User: Here are a metal-binding protein from Legionella and a 65-residue minibinder.

Target: MKICLKTLAKEANAQSFAIRLDHRLPPHVDGVCQLVCDIQVEERNDYYLLSLQARGDVRIICQRCLTAFPFLYENQTQIAICSQDEIAERLMEQYECIVLPGSQVDLTEILIDDLYLFTPEKHENLEDCDVETRSFIHEENEMHS

Starting binder: SPSERLRERILGKIKKANPELYEKYIKPYKKKKEKLTYEEYKRILKENGEEELLKIVEKFKKALQ

Structure prediction before any mutation:
Amino acid sequence: MKICLKTLAKEANAQSFAIRLDHRLPPHVDGVCQLVCDIQVEERNDYYLLSLQARGDVRIICQRCLTAFPFLYENQTQIAICSQDEIAERLMEQYECIVLPGSQVDLTEILIDDLYLFTPEKHENLEDCDVETRSFIHEENEMHS
Amino acid sequence: SPSERLRERILGKIKKANPELYEKYIKPYKKKKEKLTYEEYKRILKENGEEELLKIVEKFKKALQ
Repeated sequence: MKICLKTLAKEANAQSFAIRLDHRLPPHVDGVCQLVCDIQVEERNDYYLLSLQARGDVRIICQRCLTAFPFLYENQTQIAICSQDEIAERLMEQYECIVLPGSQVDLTEILIDDLYLFTPEKHENLEDCDVETRSFIHEENEMHS
Repeated sequence: SPSERLRERILGKIKKANPELYEKYIKPYKKKKEKLTYEEYKRILKENGEEELLKIVEKFKKALQ
């Protein structure tokens, strides 16, 4: 889903979209991911500031035990969209920067990146994995000592 | 490619959080068009005490391997 930064920058309020992600998802994200995204764009002198808040229920395939579990995803991302590297170099102490040749951004790509970055790949605690996986890990530790 | 885009997103986060570390350890590799591995990112971030960035880098490990 491509968005026009110039058009969104004219809106006074954040715009809300329901977005369905069903391909090129992280391997640890199961099935279709449906997110609600609040998008605000501010035009600055020589860059756009993109503010993105995304939330939704995500199913995670634990990479340790391969059992799926629910995860309440919520993330805020702020990115300065610049036309040149020199502008990004000036802004990099304040903002995450992306250098693009135009005013169009692929929102789907940003959301997929954030899913890679801000979702767990496994249960936060080993005790949440299934019994067989926990037993196997314990036996290896005993044998190694 | 998805792996290259994810690397650039992570680089952007490192630039913001620690510009001096980026300039010293990462930018030279990018100028040579070389790609840092997960283990090299992990080592650089550990040696410079960047614990929050290290958590982020660990999440893209699978995409880099």

How does the binder sit on the target?

Model: The model cannot place it with confidence, so none of its residues has a dependable contact. All structures here are computed, and every effect on binding is a prediction drawn from them, not a measurement.

User: The first round makes K16→E in the binder's helix 1 and K59→L in its helix 4. What happens?

Model: Neither lysine has a known partner. Together the replacements are predicted to impair binding. The pose stays uncertain, so contacts offer no explanation, and the starting design remains the running best.

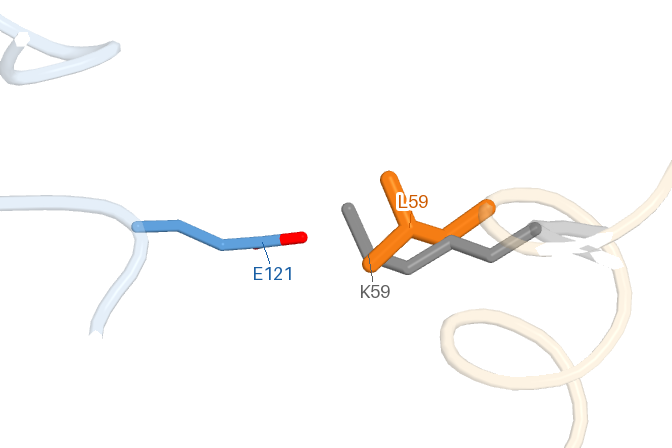
K59→L near target E121, with the old binder laid onto the new pose, the old side chain gray, the new one orange and target residues blue. These views use one predicted model apiece and draw its polar contacts as dashes; the text counts only contacts that most of the models share.

User: What about A63→S, near the end of helix 4?

Model: A63 has no reliable contact, and predicted binding is about unchanged. Serine adds a hydroxyl, but there is no settled pose to show a partner for it. The alanine stays.

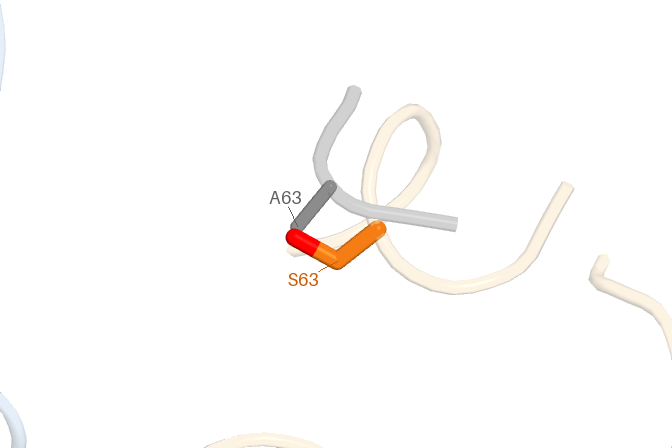
A63→S, with the old binder overlaid on the new pose and no target residue close enough to draw.

User: And K13→N, in helix 1?

Model: What K13 touches is unknown at this point. The variant is less likely to bind, by the model, and is still unplaced. Asparagine removes a positive charge and suits helices less well than lysine; either could matter.

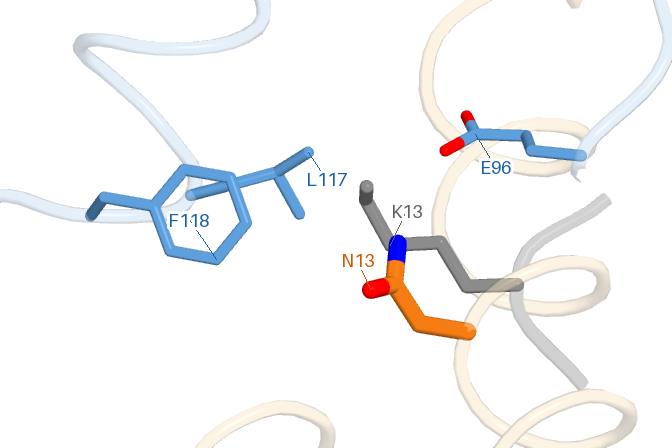
K13→N with target E96, L117 and F118.

User: How does K59→M do by itself?

Model: K59 has no established partner, and replacing it is predicted to weaken binding. No trustworthy pose emerges. Methionine is similarly long and flexible but neutral, so the lysine's charged tip may be useful.

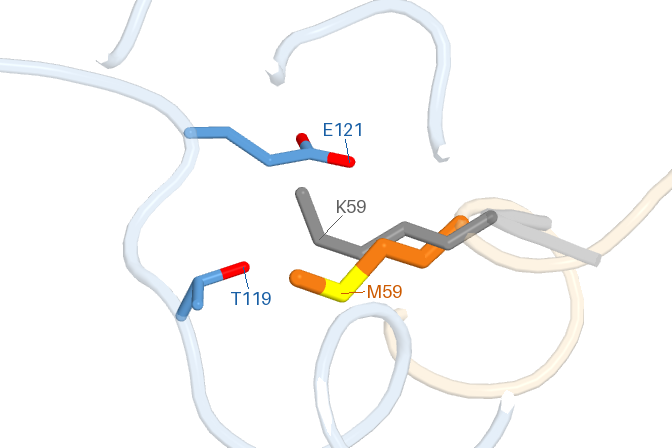
K59→M with target T119 and E121, the old binder overlaid on the new pose.

User: Suppose R9→D in helix 1 comes with K27→E in a loop.

Model: Neither original residue has a defined contact. The pair is predicted to impair binding, and placement remains unresolved. Two charge reversals might be unwelcome against a target rich in acidic residues, though their effects cannot be separated.

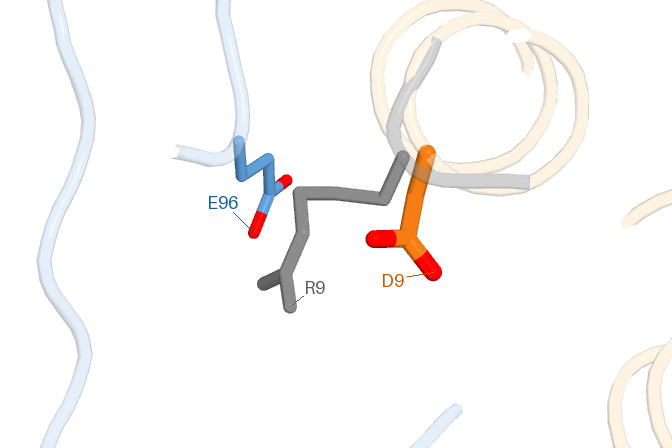
R9→D with target E96, the old binder overlaid on the new pose.

User: What do K16→L and K59→Y do together?

Model: From two lysines with no known contacts, this gives a binder less likely to bind, by the model. Both new side chains offer hydrophobic surface, but the pose is too uncertain to say what they face.

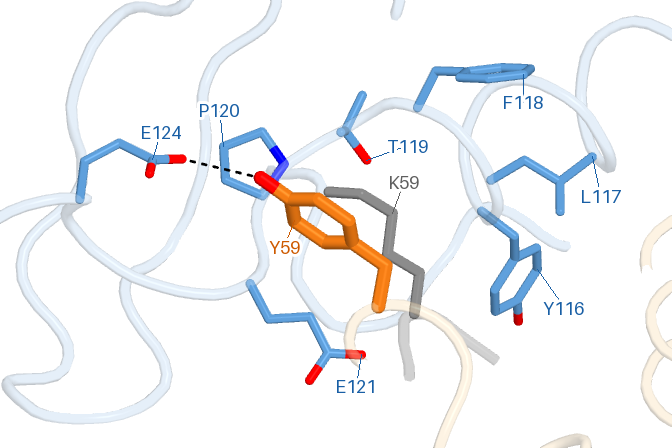
K59→Y with target Y116, L117, F118, E121 and their neighbors.

User: And R5→S, in the binder's opening loop, with K16→E?

Model: Neither R5 nor K16 can be assigned a partner. The combination is predicted to weaken binding. The binder is still unplaced, and lost positive charge is only a possible reason.

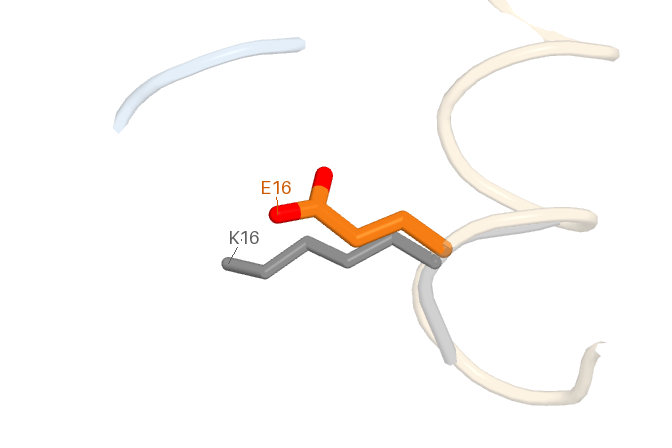
K16→E, with the old binder overlaid on the new pose and no target residue within drawing range.

User: How about R9→K with K59→V?

Model: The contacts of R9 and K59 are still undetermined, and this pair is predicted to impair binding. Lysine keeps the charge at position 9, while valine removes it at 59 and fits helices poorly. With no credible pose, neither can be singled out.

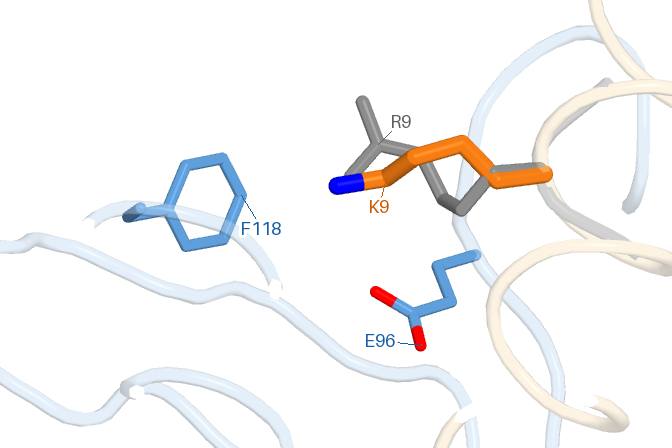
R9→K with target E96 and F118, the old binder overlaid on the new pose.

User: What does K16→R do?

Model: K16 has no dependable contact, and the replacement leaves predicted binding much the same. R16 does hydrogen-bond to the backbone of target M92 and Y95 and rests against E93. Those contacts bring no clear advantage, so the starting design is still the running best.

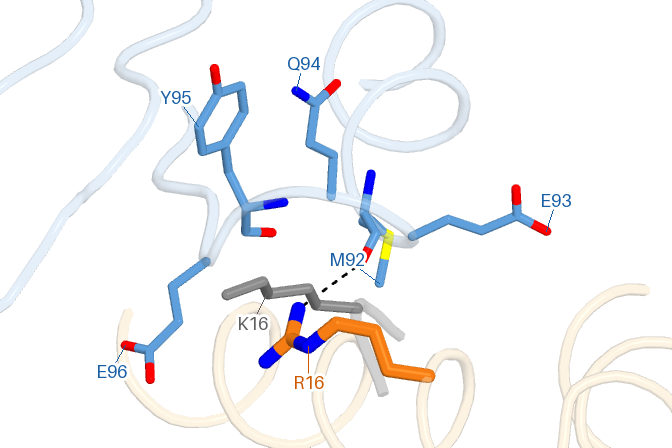
K16→R with target M92, E93, Q94, Y95 and E96.

User: What about E8→Y and L11→K, both in helix 1?

Model: Neither E8 nor L11 has an identifiable partner. The pair is predicted to improve binding greatly and becomes the running best. Y8 lies against target D85, A88, E89, M92, C97 and V99, hydrogen-bonding to D85 and E89, while K11 forms a salt bridge with E89.

The ring plausibly covers a hydrophobic patch between a target helix and strand, and the charge changes suit its acidic rim. The two replacements arrive together, so neither gets the credit alone.

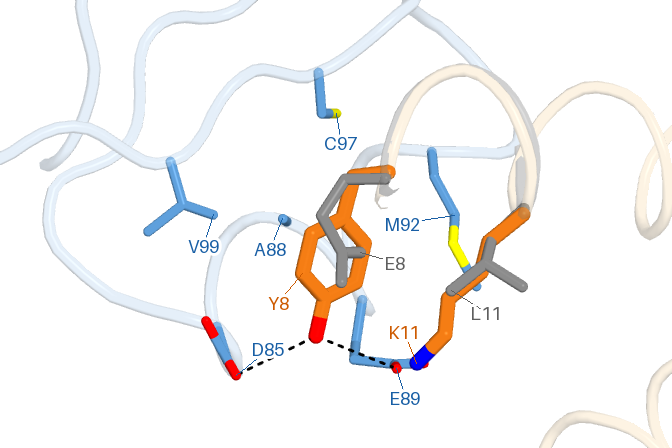
E8→Y and L11→K with target D85, A88, E89, M92, C97 and V99, the old binder overlaid on the new pose.

User: On that design, what does L64→E do in helix 4?

Model: L64 makes no lasting contact with the target. The variant is far more likely to bind, by the model, and takes over as the running best. E64 has no steady partner either, but elsewhere binder R9 gains a backbone-to-backbone hydrogen bond with target C97, and binder K59 gains a hydrogen bond to the backbone of target L117.

The effect looks indirect, perhaps a shift in how the helices settle. The contacts at position 64 do not explain it.

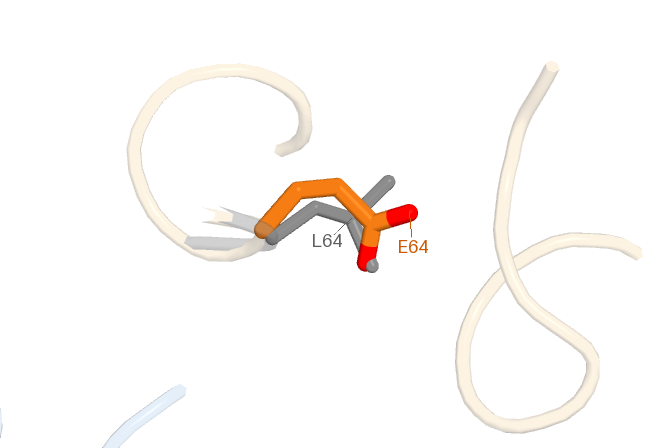
L64→E, with no target residue near enough to draw.

User: What happens with R9→K and F60→M, the latter in helix 4?

Model: R9 lies against target E96 and I98, forms salt bridges with E96 and D114, and has that backbone bond to C97. F60 rests on target L117. The pair is predicted to weaken binding sharply and is dropped.

K9 keeps the E96 contacts and touches L117 but loses I98, D114 and C97, and M60 only grazes L117. Binder R5 swings from target E109 and D113 toward E96, I98 and D114, while binder L6 leaves D113. Lysine probably cannot span the two acids as arginine's broad tip does, though losing the ring at 60 may contribute too.

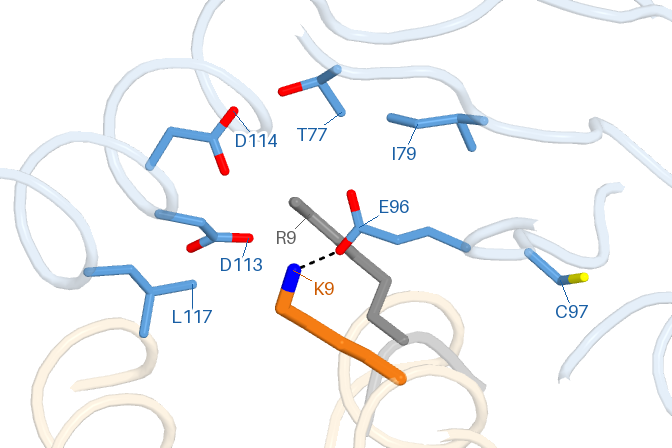
R9→K with target T77, I79, E96, C97, D113, D114 and L117.

User: And K55→I, also in helix 4?

Model: K55 has no persistent target contact, and the replacement makes little difference to predicted binding. I55 has none either, which suggests this position lies outside the interface. The lysine stays.

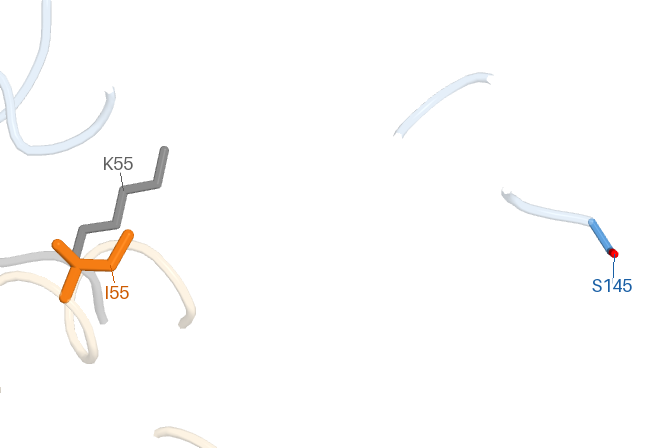
K55→I with target S145.

User: What does Y8→F do?

Model: Y8 covers the patch around target A88, M92, C97 and V99, and hydrogen-bonds to D85 and E89. The variant is about as likely to bind, by the model. F8 packs against the same residues without those hydrogen bonds, and binder R9 loses its backbone bond to target C97. The ring's packing therefore seems to matter more than the hydroxyl. The running best keeps tyrosine.

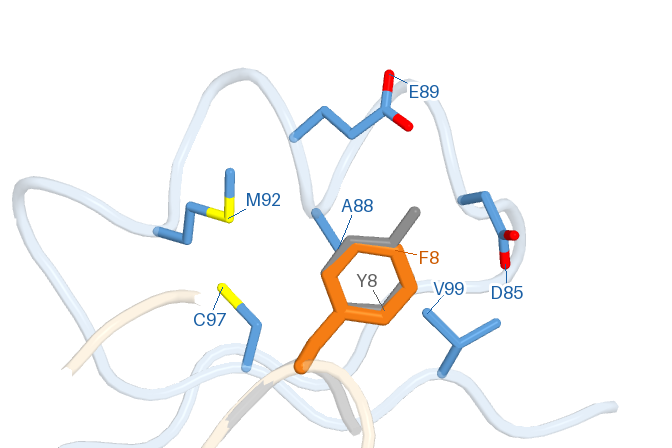
Y8→F with target D85, A88, E89, M92, C97 and V99.

User: How does R9→L fare?

Model: R9 bridges target E96 and D114, touches I98 and bonds to the C97 backbone. Replacing it is predicted to impair binding severely, so arginine stays. L9 only leans on E96. Binder R5 again leaves target E109 for E96 and I98, and binder S1 gains a backbone hydrogen bond to E109. Binder L6 loses target D113, and binder Y8 loses its hydrogen bond to E89.

This lone replacement shows that position 9 matters in itself. Together with the lysine and aspartate variants, it suggests the acidic site wants both arginine's charge and its reach.

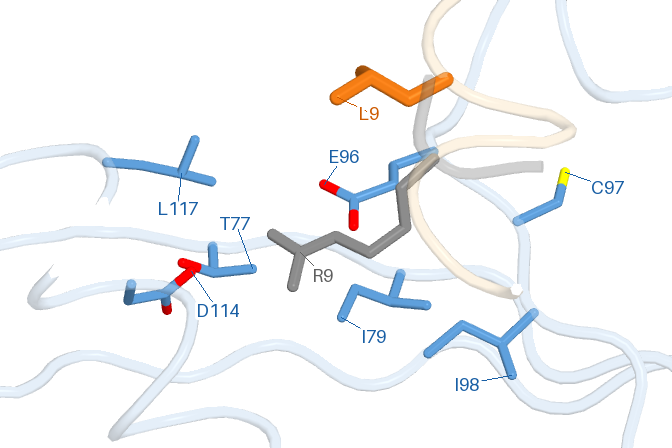
R9→L with target T77, I79, E96, C97, I98, D114 and L117.

User: What about A63→S again, this time on the running best?

Model: A63 now rests against target Y116. The replacement is predicted to strengthen binding and is kept. S63 retains Y116, packs against and hydrogen-bonds to target D113, and makes a backbone hydrogen bond to target R24. Binder K59 loses its bond to the L117 backbone, and binder K62 loses a salt bridge with target E121.

The new polar contacts apparently outweigh those losses. The same replacement had no clear predicted effect on the starting design, probably because a hydroxyl helps only when held beside a partner.

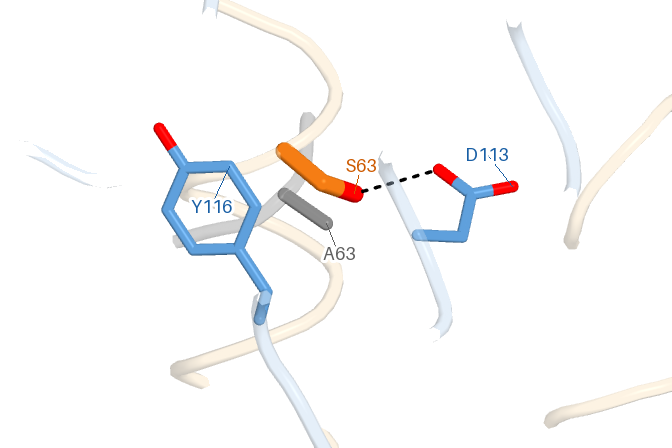
A63→S with target D113 and Y116.

User: Which design comes out best overall?

Model: The one carrying E8→Y, L11→K, L64→E and A63→S. It has a confidently modeled interface and is far more likely to bind than the starting design, by the model.

Final binder: SPSERLRYRIKGKIKKANPELYEKYIKPYKKKKEKLTYEEYKRILKENGEEELLKIVEKFKKSEQ

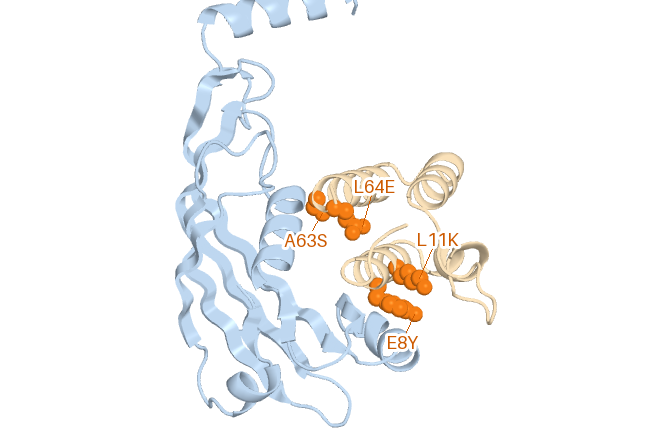
The whole final complex, with the target pale blue, the binder pale orange and side chains that differ from the start as orange spheres.

User: So what does this target want from a binder?

Model: The predictions favor an aromatic ring at binder position 8, tyrosine or phenylalanine, over target A88, M92, C97 and V99, and arginine at 9 spanning target E96 and D114. Positive side chains meet the surrounding acids: binder R5 pairs with target E109 and D113, R7 with D85, K13 with E96, and K15 with E93. Binder K11 comes along with Y8, but its salt bridge is absent from the final model.

In helix 4, binder K59, F60 and K62 cover target Y116 and L117, and the predictions favor a small hydroxyl-bearing residue at 63, beside target D113. They also prefer glutamate to leucine at 64, although it has no steady contact.

Above all, they argue against replacing R9. More tentatively, since that evidence comes from uncertain poses, they discourage giving up the lysines at 13 and 59.